Target, a helix-turn-helix domain protein from Posidoniimonas corsicana: MQQTTRVLDSCRLPVIHIDTLAEHLRVERRWIINHWLKYDGPAGPCPHWRDGQNTFFHVGDLDEWTHRRCLPENR

Starting binder, a 121-residue nanobody: QVQLVESGGGSVQAGGSLRLSCAASGVTRPILSMGWFRQAPGKQREFVAAIGFLLGSKYYADSVKGRFTITRDNAKNTMYLQMDSLKPEDTAVYYCNAHILNLPRGFATYWGQGTQVTVSS

Predicted complex (target, then binder):
């Protein structure tokens, strides 16, 4: 457990496509773009990356960003 | 209407354990996260623990890490806080909250009424 190889392990985090996330949230893809990816409040925009026309998230980052955004000091 | 009801508070001696519950009712949109906060008399409300909706990622204040465990039963819309190795410093009113999807604003936050936890020396 003395390992500092965190960078190499990031490739194993669960990943979700924006369309799958939209289905889980019961919103349109455009809603996520406008309210999470273009979020301009204190927590900053939701972490994501693109590969061509596809947008992806690390699920751990979604949980963490949602947690930070919902804290009273970041509203 | 969304309601959050805490239970499980009480008095214990230092070193003891308590298990808090928070039951959510009237929920019609996805819950994004749930959490526990506490407030001692004359102090600011402070974060204790939270659990995320996708992975169930768990977040703890440094002061409770290793002693408190947050869990969730999605089938019952209920969240729990297992509090072990309690200290007098843990004495406070404990509040649960939930952040629930709200289309115009991203989320809406709902709070319970709180449950008292008292830890005696």

The site was mostly helical. The binder's CDR2 loop gathered hydrogen bonds around target D63 and rested against target V59 and L62. CDR1 touched target L25, while CDR3 reached from target L25, V27 and W31 across to R69 and C70. Numbering is sequential along each chain and follows no antibody scheme.

All structures and binding outcomes here were computed predictions, not measurements. Each mutant was built on, and compared with, the best design so far, called the incumbent.

## Mutant 1: L55A

In CDR2, L55 lay against target V59 and hydrogen-bonded to target D63 through its backbone. The predicted consequence of L55A was greatly strengthened binding, and this mutant became the incumbent. Alanine kept both interactions, so the contacts did not explain the gain. A smaller side chain may have let the loop sit more comfortably.

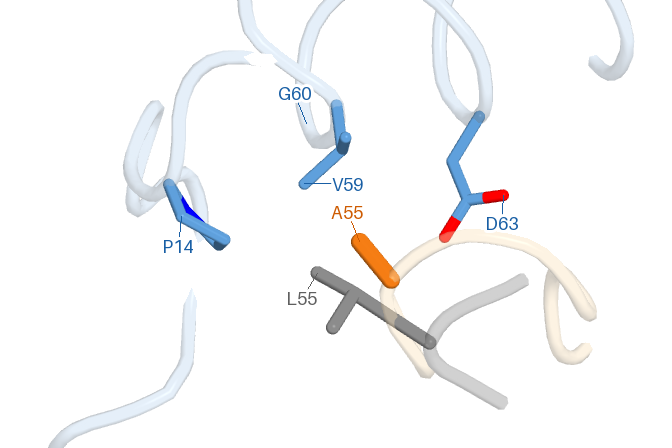
L55A beside target V59, G60 and D63, with the old side chain gray, the new one orange and target residues blue. Only one of the repeated predictions is pictured each time, with dashes for its possible hydrogen bonds; some don't hold up in repeat predictions, and the text doesn't count them.

## Mutant 2: S33I

S33, in CDR1, had no stable contact with the target. With S33I installed, the nanobody was predicted to be an inferior binder, and the incumbent stayed. Isoleucine reached target H67, C70 and L71, but the pose moved, parting binder F47 from target H67 and breaking binder F53's backbone bond to target D63. Those losses may have outweighed the new packing.

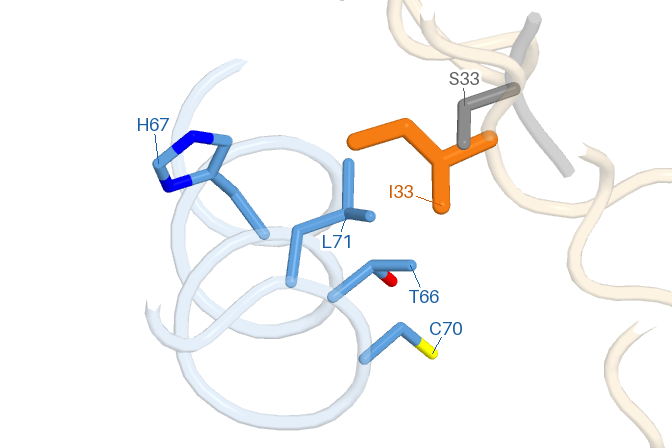
S33I with target T66, H67, C70 and L71.

## Mutant 3: R29D

R29, also in CDR1, only grazed target R26. Predicted binding by the R29D mutant resembled that of the incumbent, which was retained. Aspartate made equally faint contact, probably explaining why reversing the charge mattered so little.

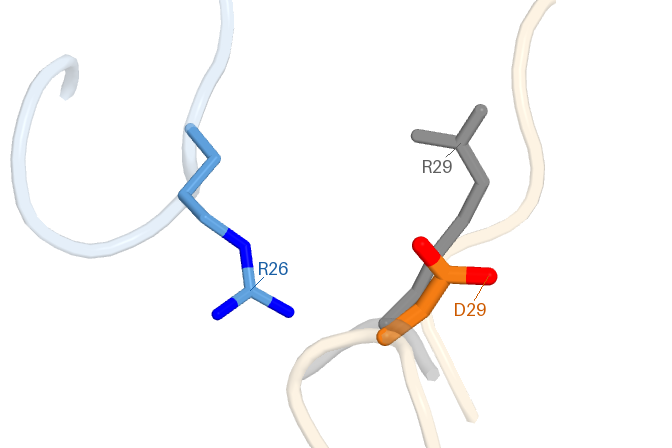
R29D near target R26.

## Mutant 4: Y59K/H99W/L103Y/P104W

In CDR2, Y59 hydrogen-bonded to the backbone of target E64 and leaned on target H67. In CDR3, H99 touched target C70, L103 touched target W31, and P104's backbone bonded to target H35. After Y59K/H99W/L103Y/P104W, the complex was expected to form about as readily, and none of the changes was kept.

Y103 added a hydrogen bond to target E28 and W99 reached target L71, whereas K59 and W104 hardly met the target. Gains and losses plausibly cancelled.

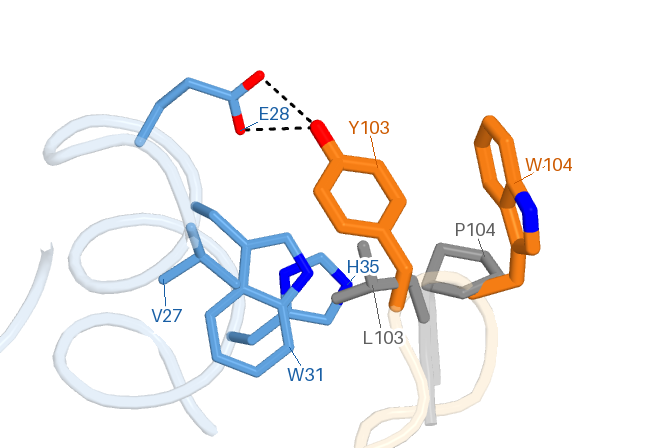
L103Y and P104W with target V27, E28, W31 and H35.

## Mutant 5: L32P/S57V/Y59D/F107Y

CDR1's L32 contacted target W36, CDR2's S57 and Y59 bonded to target D63 and E64 respectively, and CDR3's F107 covered target R69 and C70. Together, L32P/S57V/Y59D/F107Y greatly worsened predicted binding and were discarded.

The binder could not be placed reliably, leaving no new contacts to interpret. Valine lacks serine's hydroxyl, aspartate could repel the target's acidic residues, and proline restricts the backbone, but no single cause was isolated.

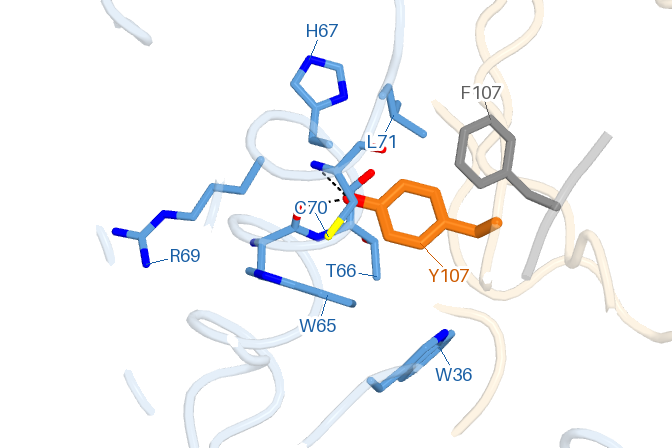
F107Y with target W36, T66, R69 and C70.

## Mutant 6: G106I

G106, in CDR3, brushed target W31 and R69. G106I was strongly unfavorable for predicted binding and was dropped. Isoleucine gained contacts with target H35, Y39 and R69, which did not account for the decline. Its branched, nonpolar side chain may have suited the loop's shape or the nearby charge poorly.

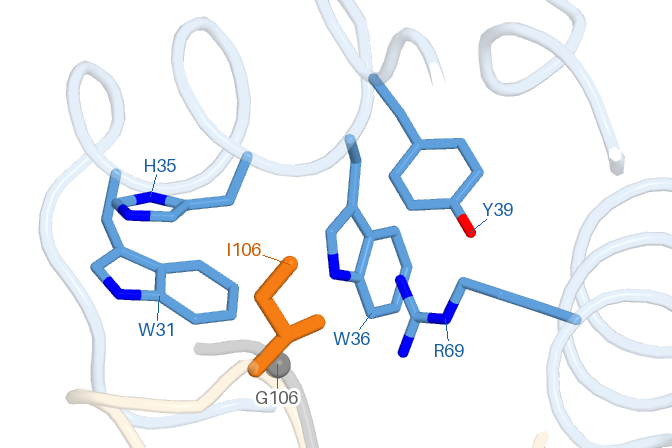
G106I among target W31, H35, Y39 and R69.

## Mutant 7: S57R

Binder S57 held target D63 through both backbone and side-chain hydrogen bonds. The computed result of S57R was weakened binding, so serine stayed. Arginine formed a salt bridge with target E64 and touched target G60, but the side-chain bond to D63 disappeared and the binder shifted. The salt bridge apparently could not replace serine's close fit.

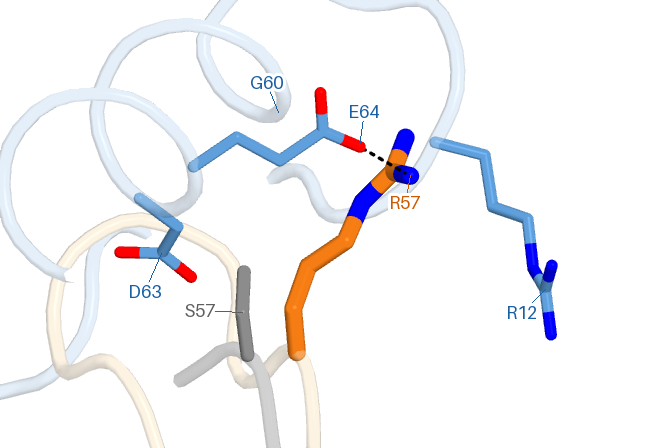
S57R with target G60, D63 and E64.

## Mutant 8: L54F

In CDR2, L54 touched target L62 and made a backbone bond to target D63. Carrying L54F, the nanobody was modelled as a superior binder and became the incumbent. Phenylalanine kept those contacts and added target L21, H24, L25, W36 and V59. The larger ring probably filled this mostly hydrophobic pocket more completely.

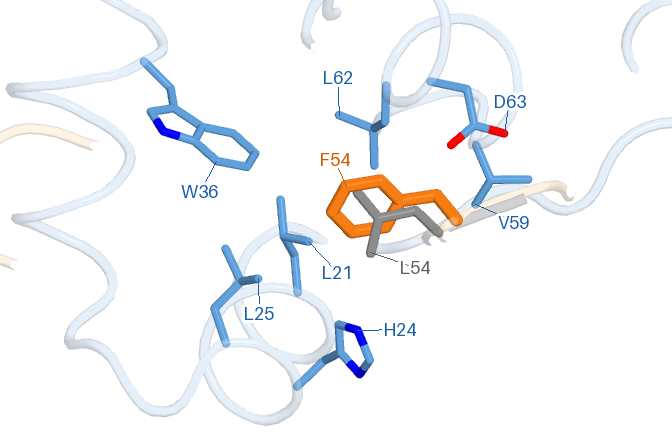
L54F among target L21, H24, L25, W36, V59 and L62.

## Mutant 9: T28D/A55K/L101A/G106Y

The backbone of CDR1's T28 bonded to target R26, and A55 sat against target V59. In CDR3, L101 contacted target L25 and W31, while G106 skimmed target W31 and R69. Predicted binding by the T28D/A55K/L101A/G106Y mutant trailed far behind that of the incumbent, which stood.

D28 and K55 preserved the old contacts and Y106 gained nothing firm. A101 barely reached its partners, and binder F54 and L103 lost some packing. A thinner hydrophobic interface or renewed bulk at position 55 could have been responsible.

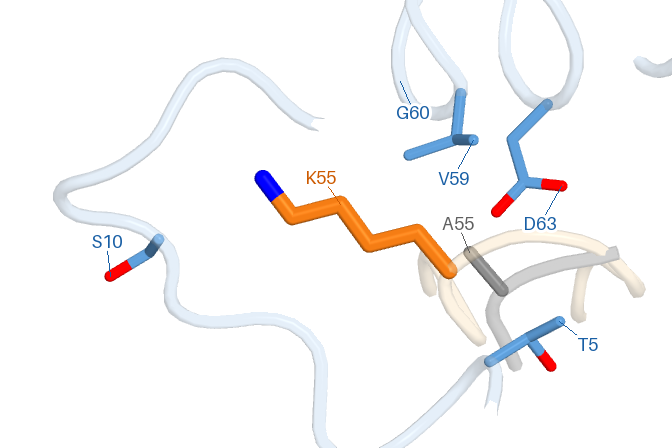
A55K with target V59, G60 and D63.

## Mutant 10: S33I/N102D/G106D/F107M

Binder S33 now grazed target C70. In CDR3, N102 had no lasting contact, G106 lightly met target W31 and R69, and F107 lay on target R69 and C70. Once the binder underwent S33I/N102D/G106D/F107M, its complex was predicted to form more readily, and all four changes entered the incumbent.

D106 made a salt bridge with target R69, hydrogen-bonded to target W36 and pressed against target W31. I33 met target T66, H67 and C70, M107 retained target R69, and D102 remained unengaged. Aspartate's polar partners offered a plausible explanation, though its contribution was not isolated. S33I had hurt on its own earlier, so either its effect depended on context or the other changes outweighed it.

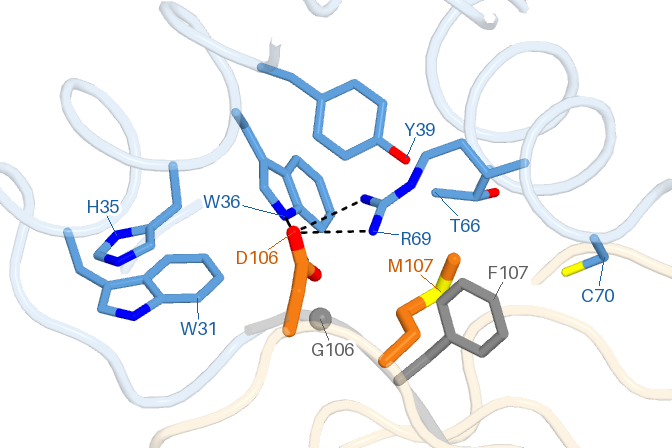
G106D and F107M with target W31, W36, R69 and C70.

## Mutant 11: L101P

Binder L101 spanned target L25 and W31. L101P worsened modelled binding and was set aside. Proline kept target W31 but lost L25, and binder D106 stopped packing against target W31. Despite new contacts elsewhere, proline's short reach and constrained backbone likely spoiled the fit of CDR3.

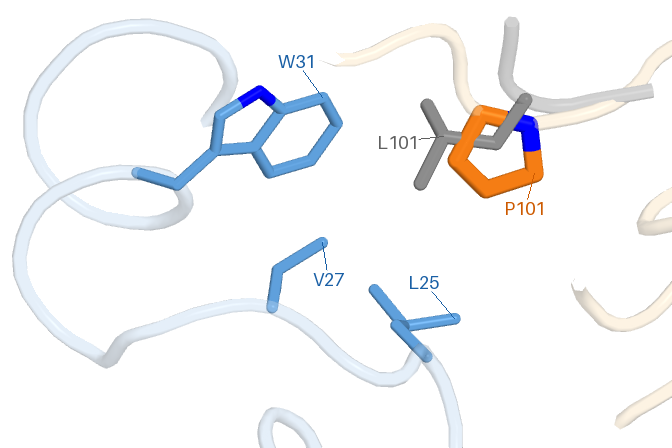
L101P with target L25, V27 and W31.

## Mutant 12: L101F

The same leucine, lying against target L25 and W31, was next changed to phenylalanine. L101F was about neutral for predicted binding, so leucine remained. The ring added target V27 and W36, while binder R29 lost a bond to target R26. Leucine perhaps already supplied most of the useful hydrophobic contact.

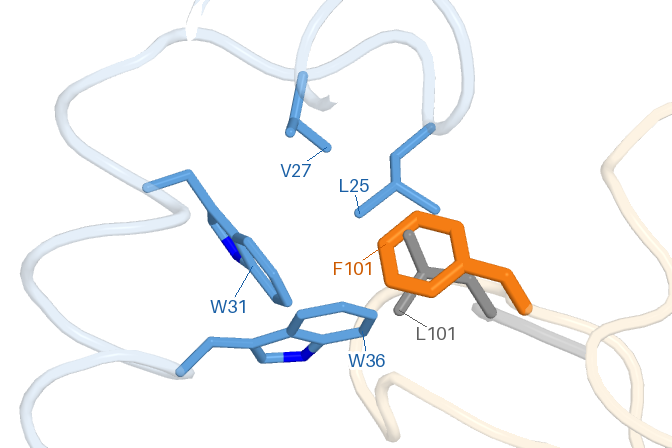
L101F with target L25, V27, W31 and W36.

## Mutant 13: R29G/D106G/M107F/T109N

In this incumbent, R29 hydrogen-bonded to the backbones of target L25 and R26. D106 engaged target W31, W36 and R69, M107 touched target R69, and CDR3's T109 had no steady partner. The predicted consequence of R29G/D106G/M107F/T109N was much weaker binding, and the incumbent held.

Neither glycine kept a stable contact, F107 still touched target R69, N109 stayed unengaged, and the pose shifted. Losing the polar interactions of R29 and D106 was the likely cost, though their shares could not be separated.

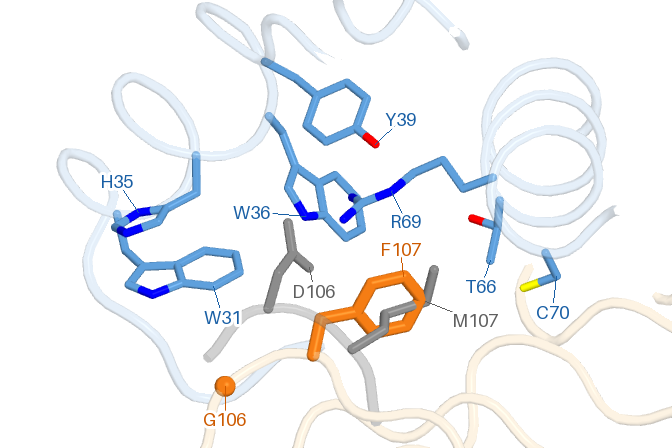
D106G and M107F with target W31, W36, R69 and C70.

## Mutant 14: F54H

Binder F54 now nestled against target L21, V59 and L62, its backbone bonded to target D63. With F54H in place, the nanobody was predicted to be a far inferior binder, and phenylalanine was kept. No trustworthy arrangement of the complex emerged. Histidine's smaller, polar ring presumably suited the greasy pocket poorly.

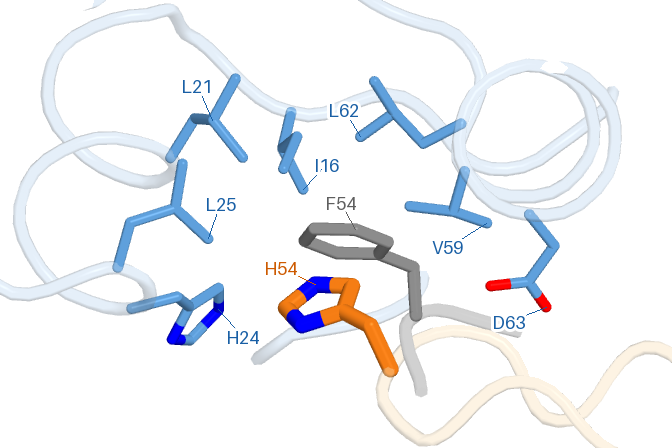
F54H, laid onto the incumbent's pose, with target L21, V59, L62 and D63.

## Mutant 15: A55G

Binder A55 touched target V59 and bonded through its backbone to target D63. Computed binding by the A55G mutant fell short of the incumbent's, so alanine stayed. Glycine kept the bond but lost the packing, suggesting that alanine's methyl group was useful. Extra loop flexibility may also have hurt.

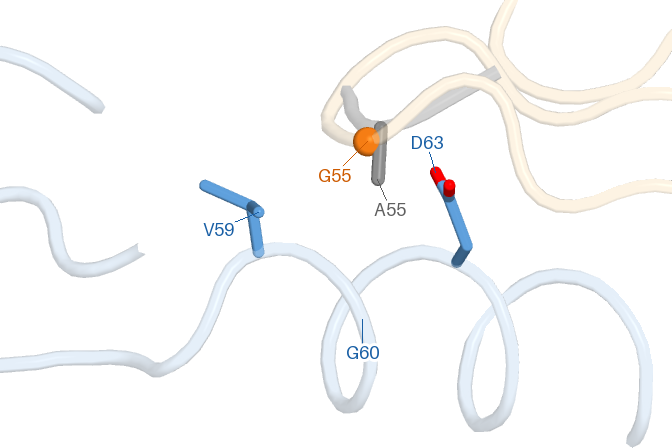
A55G with target V59, G60 and D63.

## Mutant 16: L32M/G56H/S57N/Y59K

Binder L32 touched target W36. In CDR2, G56 and S57 bonded to target D63, and Y59 engaged target E64 and H67. After L32M/G56H/S57N/Y59K, the complex was expected to form less readily, and the changes were not adopted.

M32 added target L25, H56 kept its backbone bond, and N57 bonded to target G60 and E64 but lacked serine's side-chain bond to target D63. K59 merely brushed target L71, and the binder moved. As with S57R, new polar contacts may have been a poor trade for the original ones.

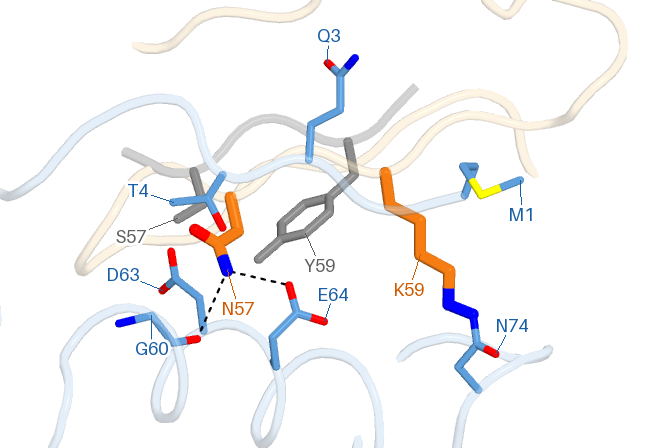
S57N and Y59K with target G60, D63, E64 and N74.

## Mutant 17: A55L

Binder A55, with its contacts to target V59 and D63, was returned to the starting leucine. A55L worsened predicted binding and was not kept. Leucine retained both contacts and added target G60. In agreement with the first mutant, this position appeared to prefer a small side chain over extra contact.

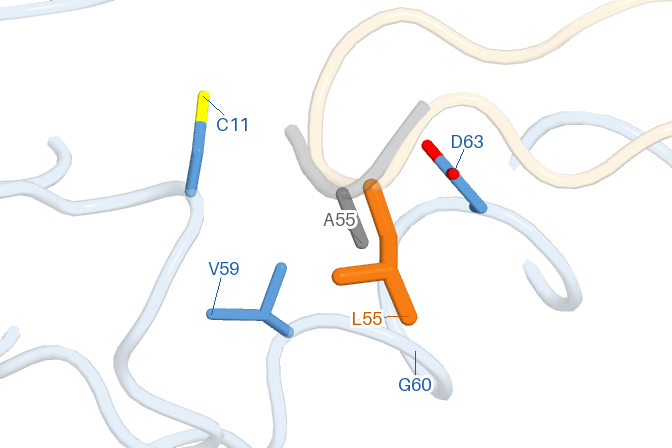
A55L with target C11, V59, G60 and D63.

## The resulting design

The best design was mutant 10, carrying S33I/L54F/L55A/N102D/G106D/F107M. Its interface was confidently modelled, and its predicted binding was far better than that of the starting nanobody.

Final sequence: QVQLVESGGGSVQAGGSLRLSCAASGVTRPILIMGWFRQAPGKQREFVAAIGFFAGSKYYADSVKGRFTITRDNAKNTMYLQMDSLKPEDTAVYYCNAHILDLPRDMATYWGQGTQVTVSS

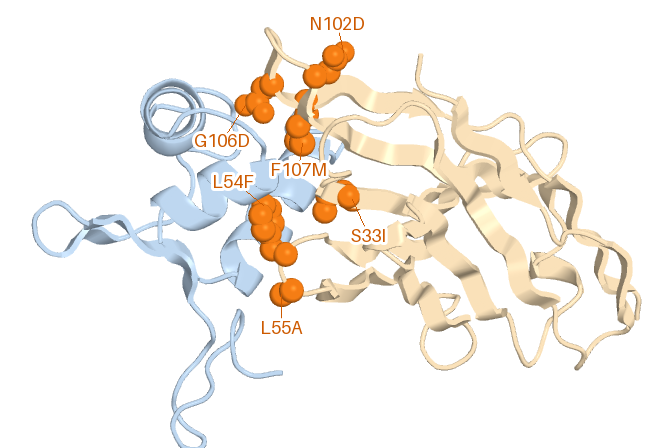
The whole final complex, with the target pale blue, the binder pale orange and side chains that differ from the start as orange spheres.

The predictions favored a binder that surrounded target D63 with backbone hydrogen bonds from positions 53 to 57, reinforced by serine's hydroxyl at 57. They preferred a large hydrophobic ring at 54, facing target L21, V59 and L62, and alanine at 55, where both glycine and leucine fared worse.

In CDR3, they favored leucine or phenylalanine at 101 against target L25 and W31. The best design also paired binder D106 with target W36 and R69, binder R29 with the target backbone at L25 and R26, and binder Y59 with target E64 and H67, although support for these came only from combined changes.

The predictions argued against histidine at 54, arginine at 57, proline at 101 and isoleucine at 106. They also disfavored new contacts that came at the expense of the hydrogen bonds around target D63.